Target, a serine hydrolase domain-containing protein from Intramacronucleata: MMIKLQVLVDYNLVFNPGLDEIVKVLKEQGPFYGVMGFSQGSAVAVALALLIEMKKIDLGYQLQCFIFVSAMASQLPYDQQLQCKTPSLHLIGLNDFVVDRYYQSQCRSIGLSVQFLNPYVIYHNQGHKVPTLTYQQIKQLKKFFDNPIQDWQQEVFTPKL

Starting design, a 75-residue minibinder: SDESDEEKTERLVEAVQKALKKMQKEHKKQLKEMRKELGLDDDDDDDEEDERISDLLVKKGQLKQPIAIRIPPPN

A model of the two together, with the target as the first chain:
């Protein structure tokens, strides 16, 4: 089980046991459009995204997006210049004290978005929860899927916290 | 087979909302199970308590399961 995690990764990746499970599903039952993670599952999804970008994981096809809900940062010491080219959607809870950066920094959820070349950020006010999207947030989601590449870096310059 | 981009976007939005609902339901289930293990009342809408329980669930690694998303087929 852990053998696949030990092949090409540093110590922090060995402690992401959900990664093996999702990689197995993605290879055996693929192709899939994207991967979504919540909380610590977002940390697993981030590790997946970056390992694919570094060509350490090969699915045999390209995921079209990642969706991160109340993301916790991976403990991975990635090259901070590395940016994942796959489009990403970031659902970030205001007043999310489980992930909240106010005591250490505000960058765990929003700071994660800088490791993605085409991030799209949607804020909600439901704390550390999987949100029910409002009508306006559904419209934002539609904009993301209509054109997932280029425009979003310009729209994310001023995060609303 | 000759689906428009708008129709594909609608199916993607639907798939994401279904995935969000699945994650929401799983998280609520895990909160309920943890409340039971801790001897707490399972019908309390205490956001501070839910926050503490969510932190415990993170430490136990029980929120580590991502979901793979397909485009659902056209109706």
């Amino acid at each position: 089980m852990m053998i696949k995690l030990q092949v090409l990764v540093d110590y922090n990746l060995v402690f992401n046991p959900g990664l093996d499970e999702i990689v197995k599903v993605l290879k055996e039952q693929g192709p899939f459009y994207g991967v979504m993670g919540f909380s610590q599952g977002s940390a697993v999804a981030v590790a997946l995204a970056l390992l694919i970008e570094m060509k350490k994981i090969d699915l045999g096809y390209q995921l079209q997006c990642f969706i991160f809900v109340s993301a916790m940062a991976s403990q991975l010491p990635y090259d901070q210049q590395l940016q994942c080219k796959t489009p990403s959607l970031h659902l970030i809870g205001l007043n999310d004290f489980v992930v909240d950066r106010y005591y250490q920094s505000q960058c765990r959820s929003i700071g994660l978005s800088v490791q993605f070349l085409n991030p799209y950020v949607i804020y909600h006010n439901q704390g550390h929860k999987v949100p029910t999207l409002t009508y306006q947030q559904i419209k934002q989601l539609k904009k993301f899927f209509d054109n997932p590449i280029q425009d979003w870096q310009q729209e994310v310059f001023t995060p609303k916290l | 087979s000759d689906e428009s981009d708008e129709e594909k976007t609608e199916r993607l939005v639907e798939a994401v909302q279904k995935a969000l609902k699945k994650m929401q339901k799983e998280h609520k289930k895990q909160l309920k199970e943890m409340r039971k293990e801790l001897g707490l009342d399972d019908d309390d809408d205490d956001d501070e308590e839910d926050e503490r329980i969510s932190d415990l669930l993170v430490k136990k690694g029980q929120l580590k399961q991502p979901i793979a998303i397909r485009i659902p087929p056209p109706n």

Below, "position" always refers to the binder, and names like M36 refer to the target. The binder's first helix lay across a hydrophobic surface including M36, L91, V130, L141 and F145. Its second helix reached F97, and a short strand paired with the backbone of Y33, G34 and M36. All structures and outcomes here were computed, and none was confirmed by experiment. Each candidate was built on the reference, the best design so far, and its swaps were kept only if it did better.

The first candidate swapped L to M at position 20 and Q to R at position 24. The leucine touched M36, L91, V130 and L133, while the glutamine hydrogen-bonded to V130 and T132. Here's what the pair did: it left predicted affinity about unchanged. Both new residues reached P131, but the T132 hydrogen bond disappeared, perhaps an even trade.

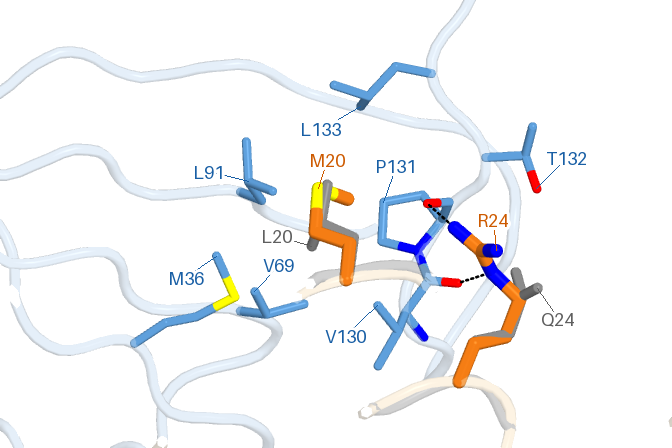
L to M at position 20 and Q to R at position 24 near V130 and P131, with old side chains gray, new ones orange and target residues blue. These views use one predicted model apiece and draw its polar contacts as dashes; the text goes by what most predictions agree on, which may be fewer bonds.

Next came K to S at position 64, which touched P17 and Q40, and I to L at position 69, which rested on M36. Under these swaps, predicted affinity hardly moved. Serine lost the lysine's contacts, but leucine preserved the strand pairing, which probably mattered more.

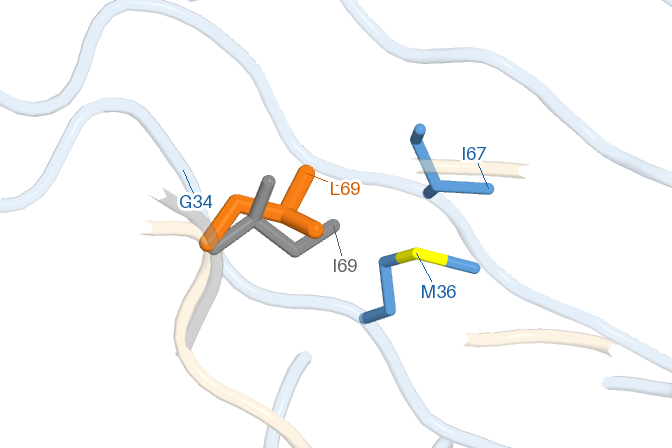
I to L at position 69, beside G34 and M36.

Another candidate swapped I to L at both position 67, backbone-paired with M36, and position 71, against Y33. Once introduced, the leucines had no clear effect on modeled binding. Both interactions survived, as suits such conservative swaps.

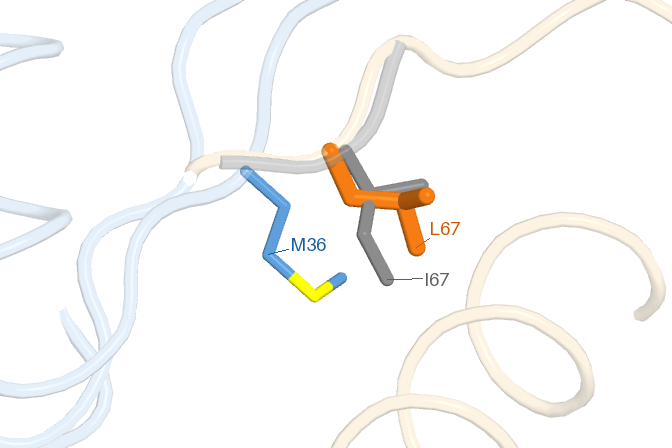
I to L at position 67, beside M36.

V to T at position 13 put a hydroxyl on a first-helix residue touching L141 and K142. When this was modeled, the complex was essentially unaffected. Threonine kept both contacts, probably because its shape resembles valine's.

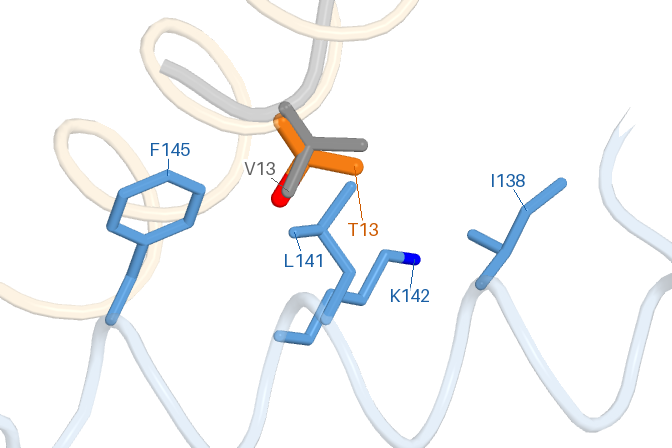
V to T at position 13, near L141 and K142.

L to F at position 12, against Y33 and F145, came with Q to I at position 24, the hydrogen-bonding partner of V130 and T132. Together they kept predicted affinity level. Phenylalanine retained only F145 and isoleucine only nonpolar contact with V130, suggesting those hydrogen bonds were dispensable.

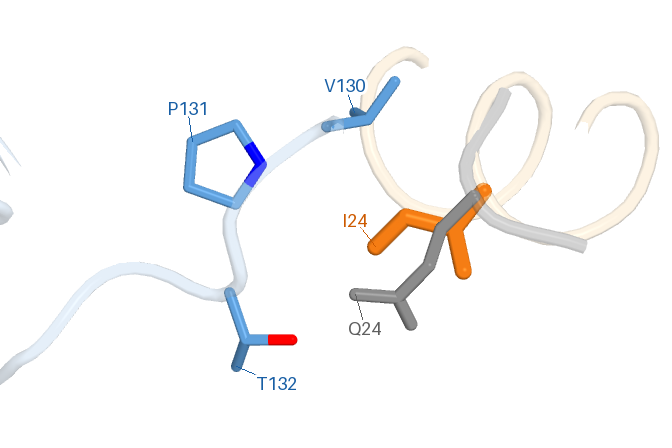
Q to I at position 24, near V130 and T132.

K to S at position 64 was then tried alone, removing the loop lysine from P17 and Q40. Expected affinity stayed about where it was. Serine merely grazed F38 and G41, so the lysine's contacts apparently contributed little.

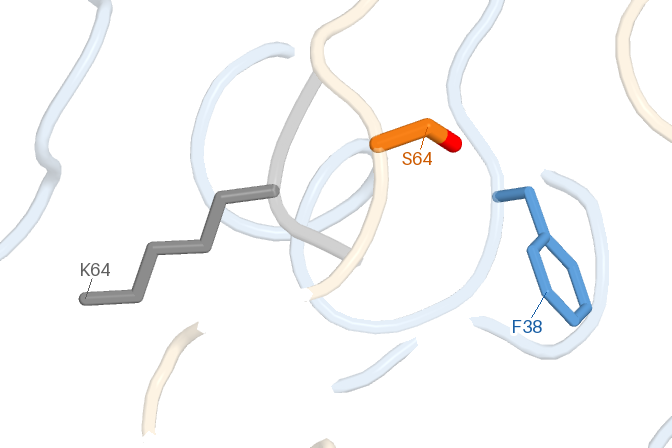
K to S at position 64 near F38, with the old binder laid onto the new pose.

L to I at position 12, on Y33 and F145, was paired with A to I at position 68, on F32. These swaps made little difference to predicted binding. Position 12 kept its partners, and position 68 added V25 and L26 without evident benefit.

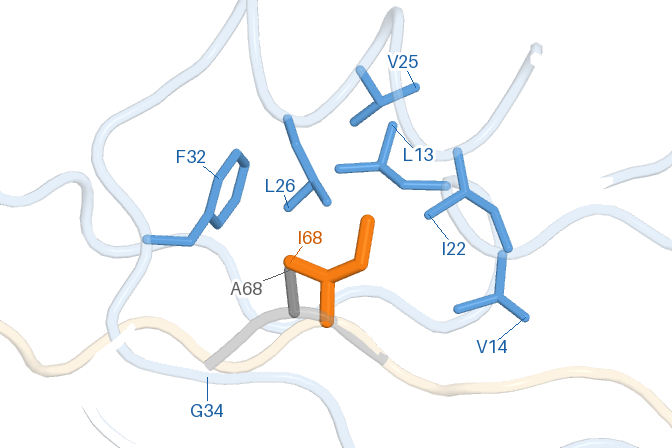
A to I at position 68, near V25, L26 and F32.

V to Y at position 13 and I to F at position 69 enlarged residues touching L141 and K142, and M36, respectively. The modeled complex was about as stable as before. Tyrosine reached I138 and phenylalanine traded M36 for neighbors including V35, but positions 17 and 20 lost contacts, possibly offsetting any gain.

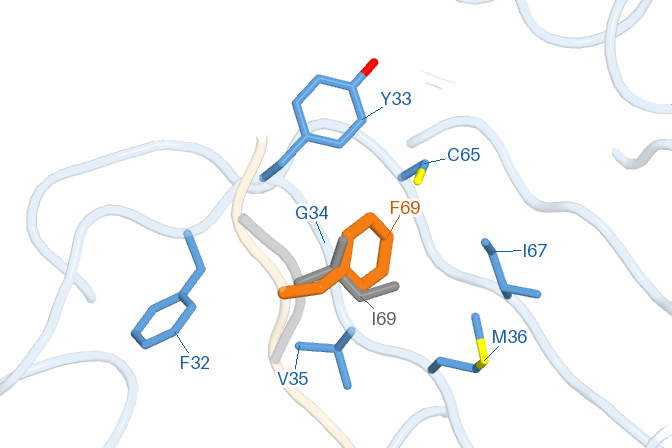
I to F at position 69, near Y33, G34 and V35.

M to E at position 23 placed a charge where the first helix covered M36, G37, F38 and V130. Here's what the prediction gave: much the same affinity. Glutamate held only V130, and the contacts don't explain why that loss was tolerated.

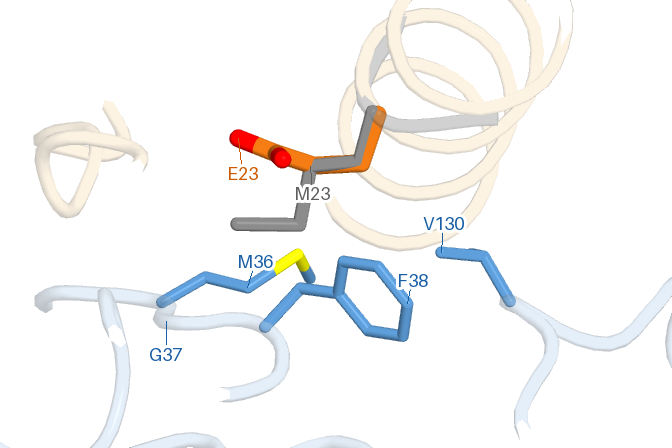
M to E at position 23, near M36, F38 and V130.

V to A at position 16 came with D to L at position 55. The valine nestled among the target's M36, I67, L141 and F145, whereas the aspartate just brushed V98. Under these swaps, predicted affinity fell sharply, and the binder could not be placed reliably. Alanine may have left a cavity in the hydrophobic interface, though neither swap was tested alone.

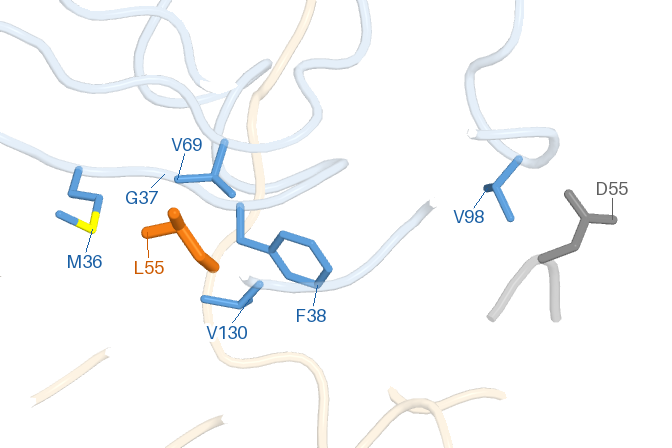
D to L at position 55 near V98, with the candidate laid onto the reference's pose.

V to I at position 16, in that same hydrophobic cluster, accompanied R to H at position 70, which touched F32 and hydrogen-bonded to Q29. Introducing both left modeled binding much the same. Histidine kept only F32, while isoleucine kept all but M36, presumably still filling the space.

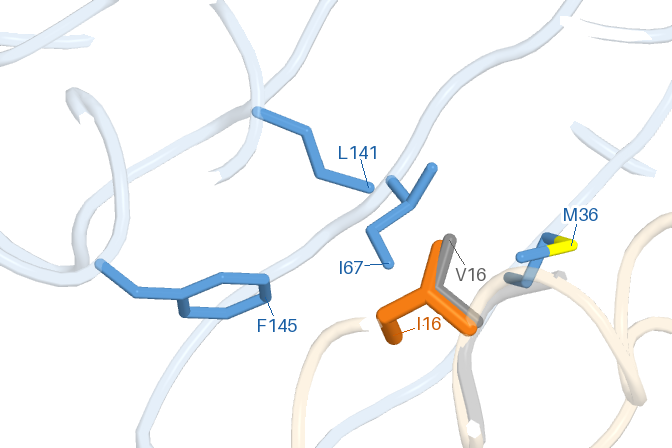
V to I at position 16, near M36, L141 and F145.

R to F at position 70 replaced the same arginine beside Q29 and F32. When it was modeled, the complex was neither clearly stabilized nor destabilized. The pose shifted, and phenylalanine formed backbone hydrogen bonds with Q6, Y33 and G34. Contacts lost at positions 51 and 63 may have canceled these out.

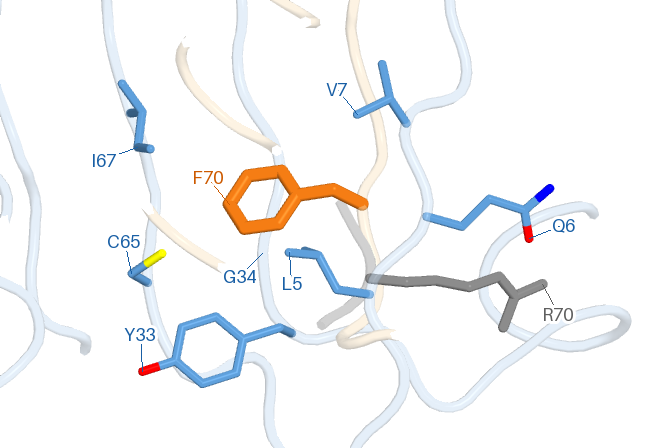
R to F at position 70, near Q6, Y33 and G34.

E to Q at position 51, on the second helix against F97, was combined with K to N at position 64, against P17 and Q40. The pair raised predicted affinity, and this candidate became the reference. Glutamine hydrogen-bonded to the backbone of N95, F97 and H128, while asparagine kept the lysine's partners. An amide can donate hydrogen bonds to backbone carbonyls where a carboxylate cannot, which is a plausible explanation, although the swaps were not separated.

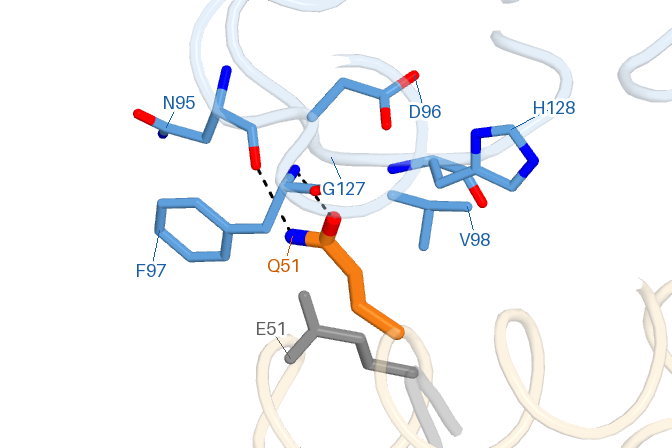
E to Q at position 51, near N95, F97 and H128.

D to A at position 55, by now salt-bridged to R101, came with A to G at position 68, on F32. Under this pair, computed affinity barely shifted. Both residues were left with only glancing contacts, suggesting that neither original interaction was essential.

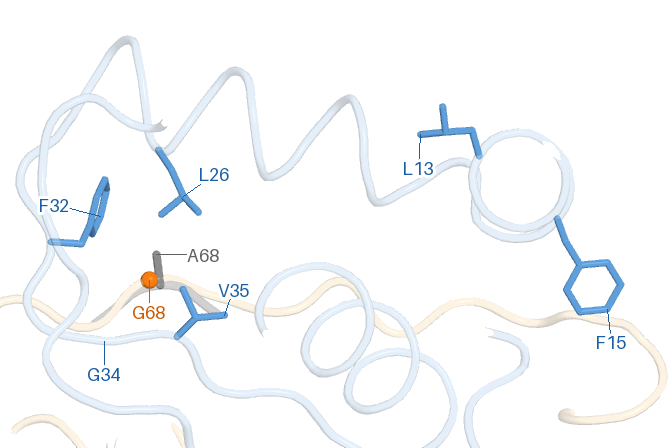
A to G at position 68, near F32 and G34.

M to F at position 23, over M36, G37, F38 and V130, was joined by I to A at position 71, on Y33. The swaps had no appreciable effect on predicted binding. Phenylalanine covered the same patch and alanine nearly lost Y33, perhaps balanced by new hydrogen bonds from positions 64 and 65.

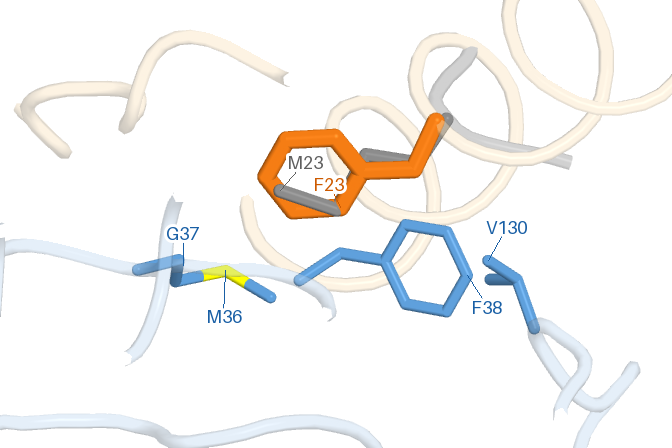
M to F at position 23, near M36, F38 and V130.

I to L at position 67, the strand residue paired with M36, returned on its own. The modeled complex was largely unaffected. The pairing persisted, presumably because it runs through the backbone.

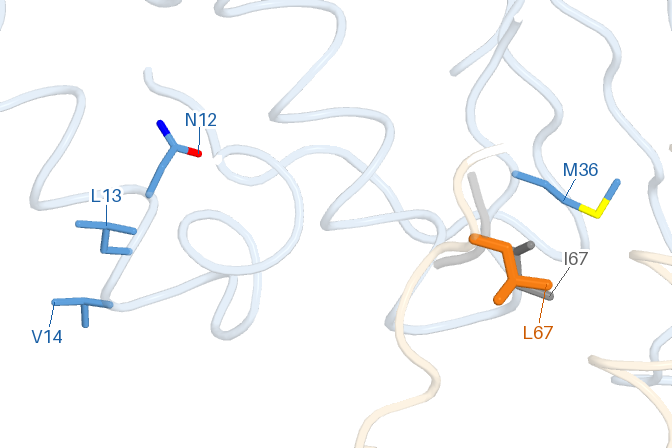
I to L at position 67, near L13, V14 and M36.

L to A at position 12 shortened the side chain lying on Y33 and F145. Here's what that did to expected affinity: very little. Alanine still touched F145, so reaching Y33 from here seemed optional.

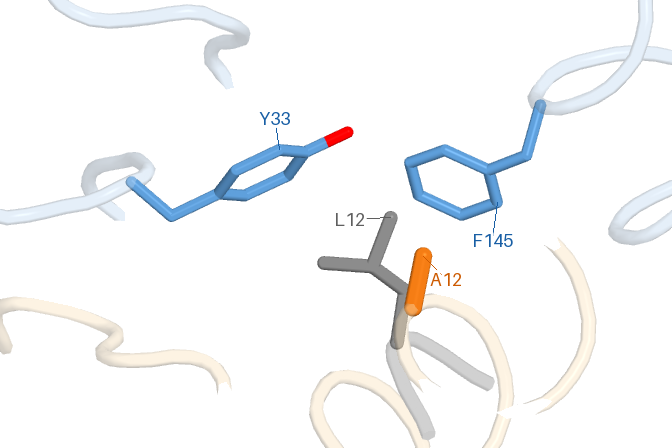
L to A at position 12, beside Y33 and F145.

P to V at position 66 changed a strand residue resting on I22 and V44. Under this swap, predicted affinity moved upward, making the candidate the new reference. Valine kept both contacts and added G41, while position 65 gained a backbone hydrogen bond with F38. Valine favors strands and lacks proline's ring constraint, which probably let the neighboring backbone settle against the target.

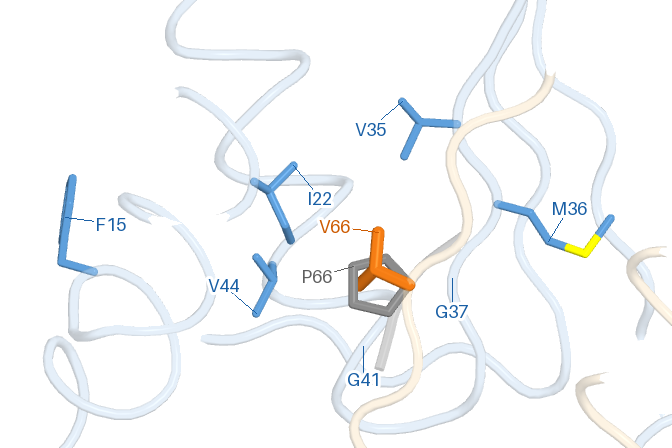
P to V at position 66, near I22, G41 and V44.

L to M at position 20, among M36, L91, V130 and L133, was tried with A to P at position 68, on F32. Once introduced, they left predicted binding about the same. Methionine added P131 and proline added I3 and L26, so extra contacts alone were apparently not enough.

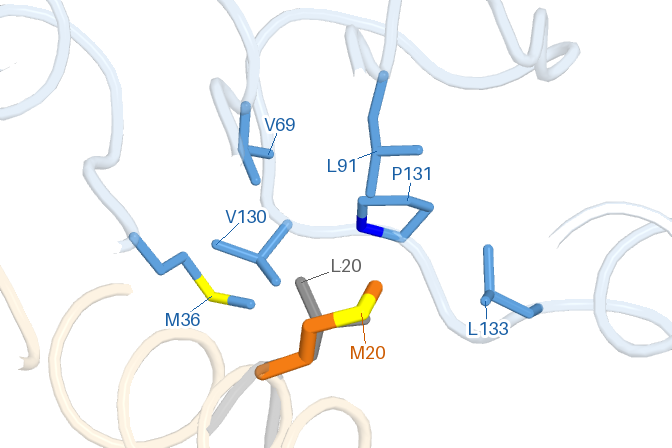
L to M at position 20, near L91, V130 and P131.

The best design overall carried E to Q at position 51, K to N at position 64 and P to V at position 66, and was predicted to bind far better than the start, with a confidently modeled interface.

Its sequence: SDESDEEKTERLVEAVQKALKKMQKEHKKQLKEMRKELGLDDDDDDDEEDQRISDLLVKKGQLNQVIAIRIPPPN

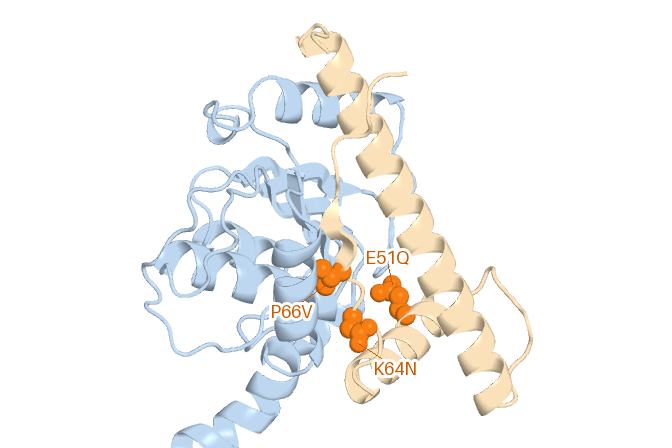
The final complex, with the target pale blue, the binder pale orange and side chains that differ from the start as orange spheres.

For this target, the predictions favored a hydrophobic helix face, with valine or isoleucine at position 16 and leucine or methionine at position 20, alongside a strand paired to the target's backbone through positions 67 and 69. They preferred valine to proline at position 66. They also favored glutamine at position 51, facing the backbone around F97 and H128, at least together with asparagine at position 64. Positions 12, 13, 23, 24, 68, 70 and 71 tolerated varied side chains, and added bulk there brought no clear gain. The thing to avoid was alanine at position 16 combined with leucine at position 55, most plausibly because it hollowed out the hydrophobic contact with L141 and F145.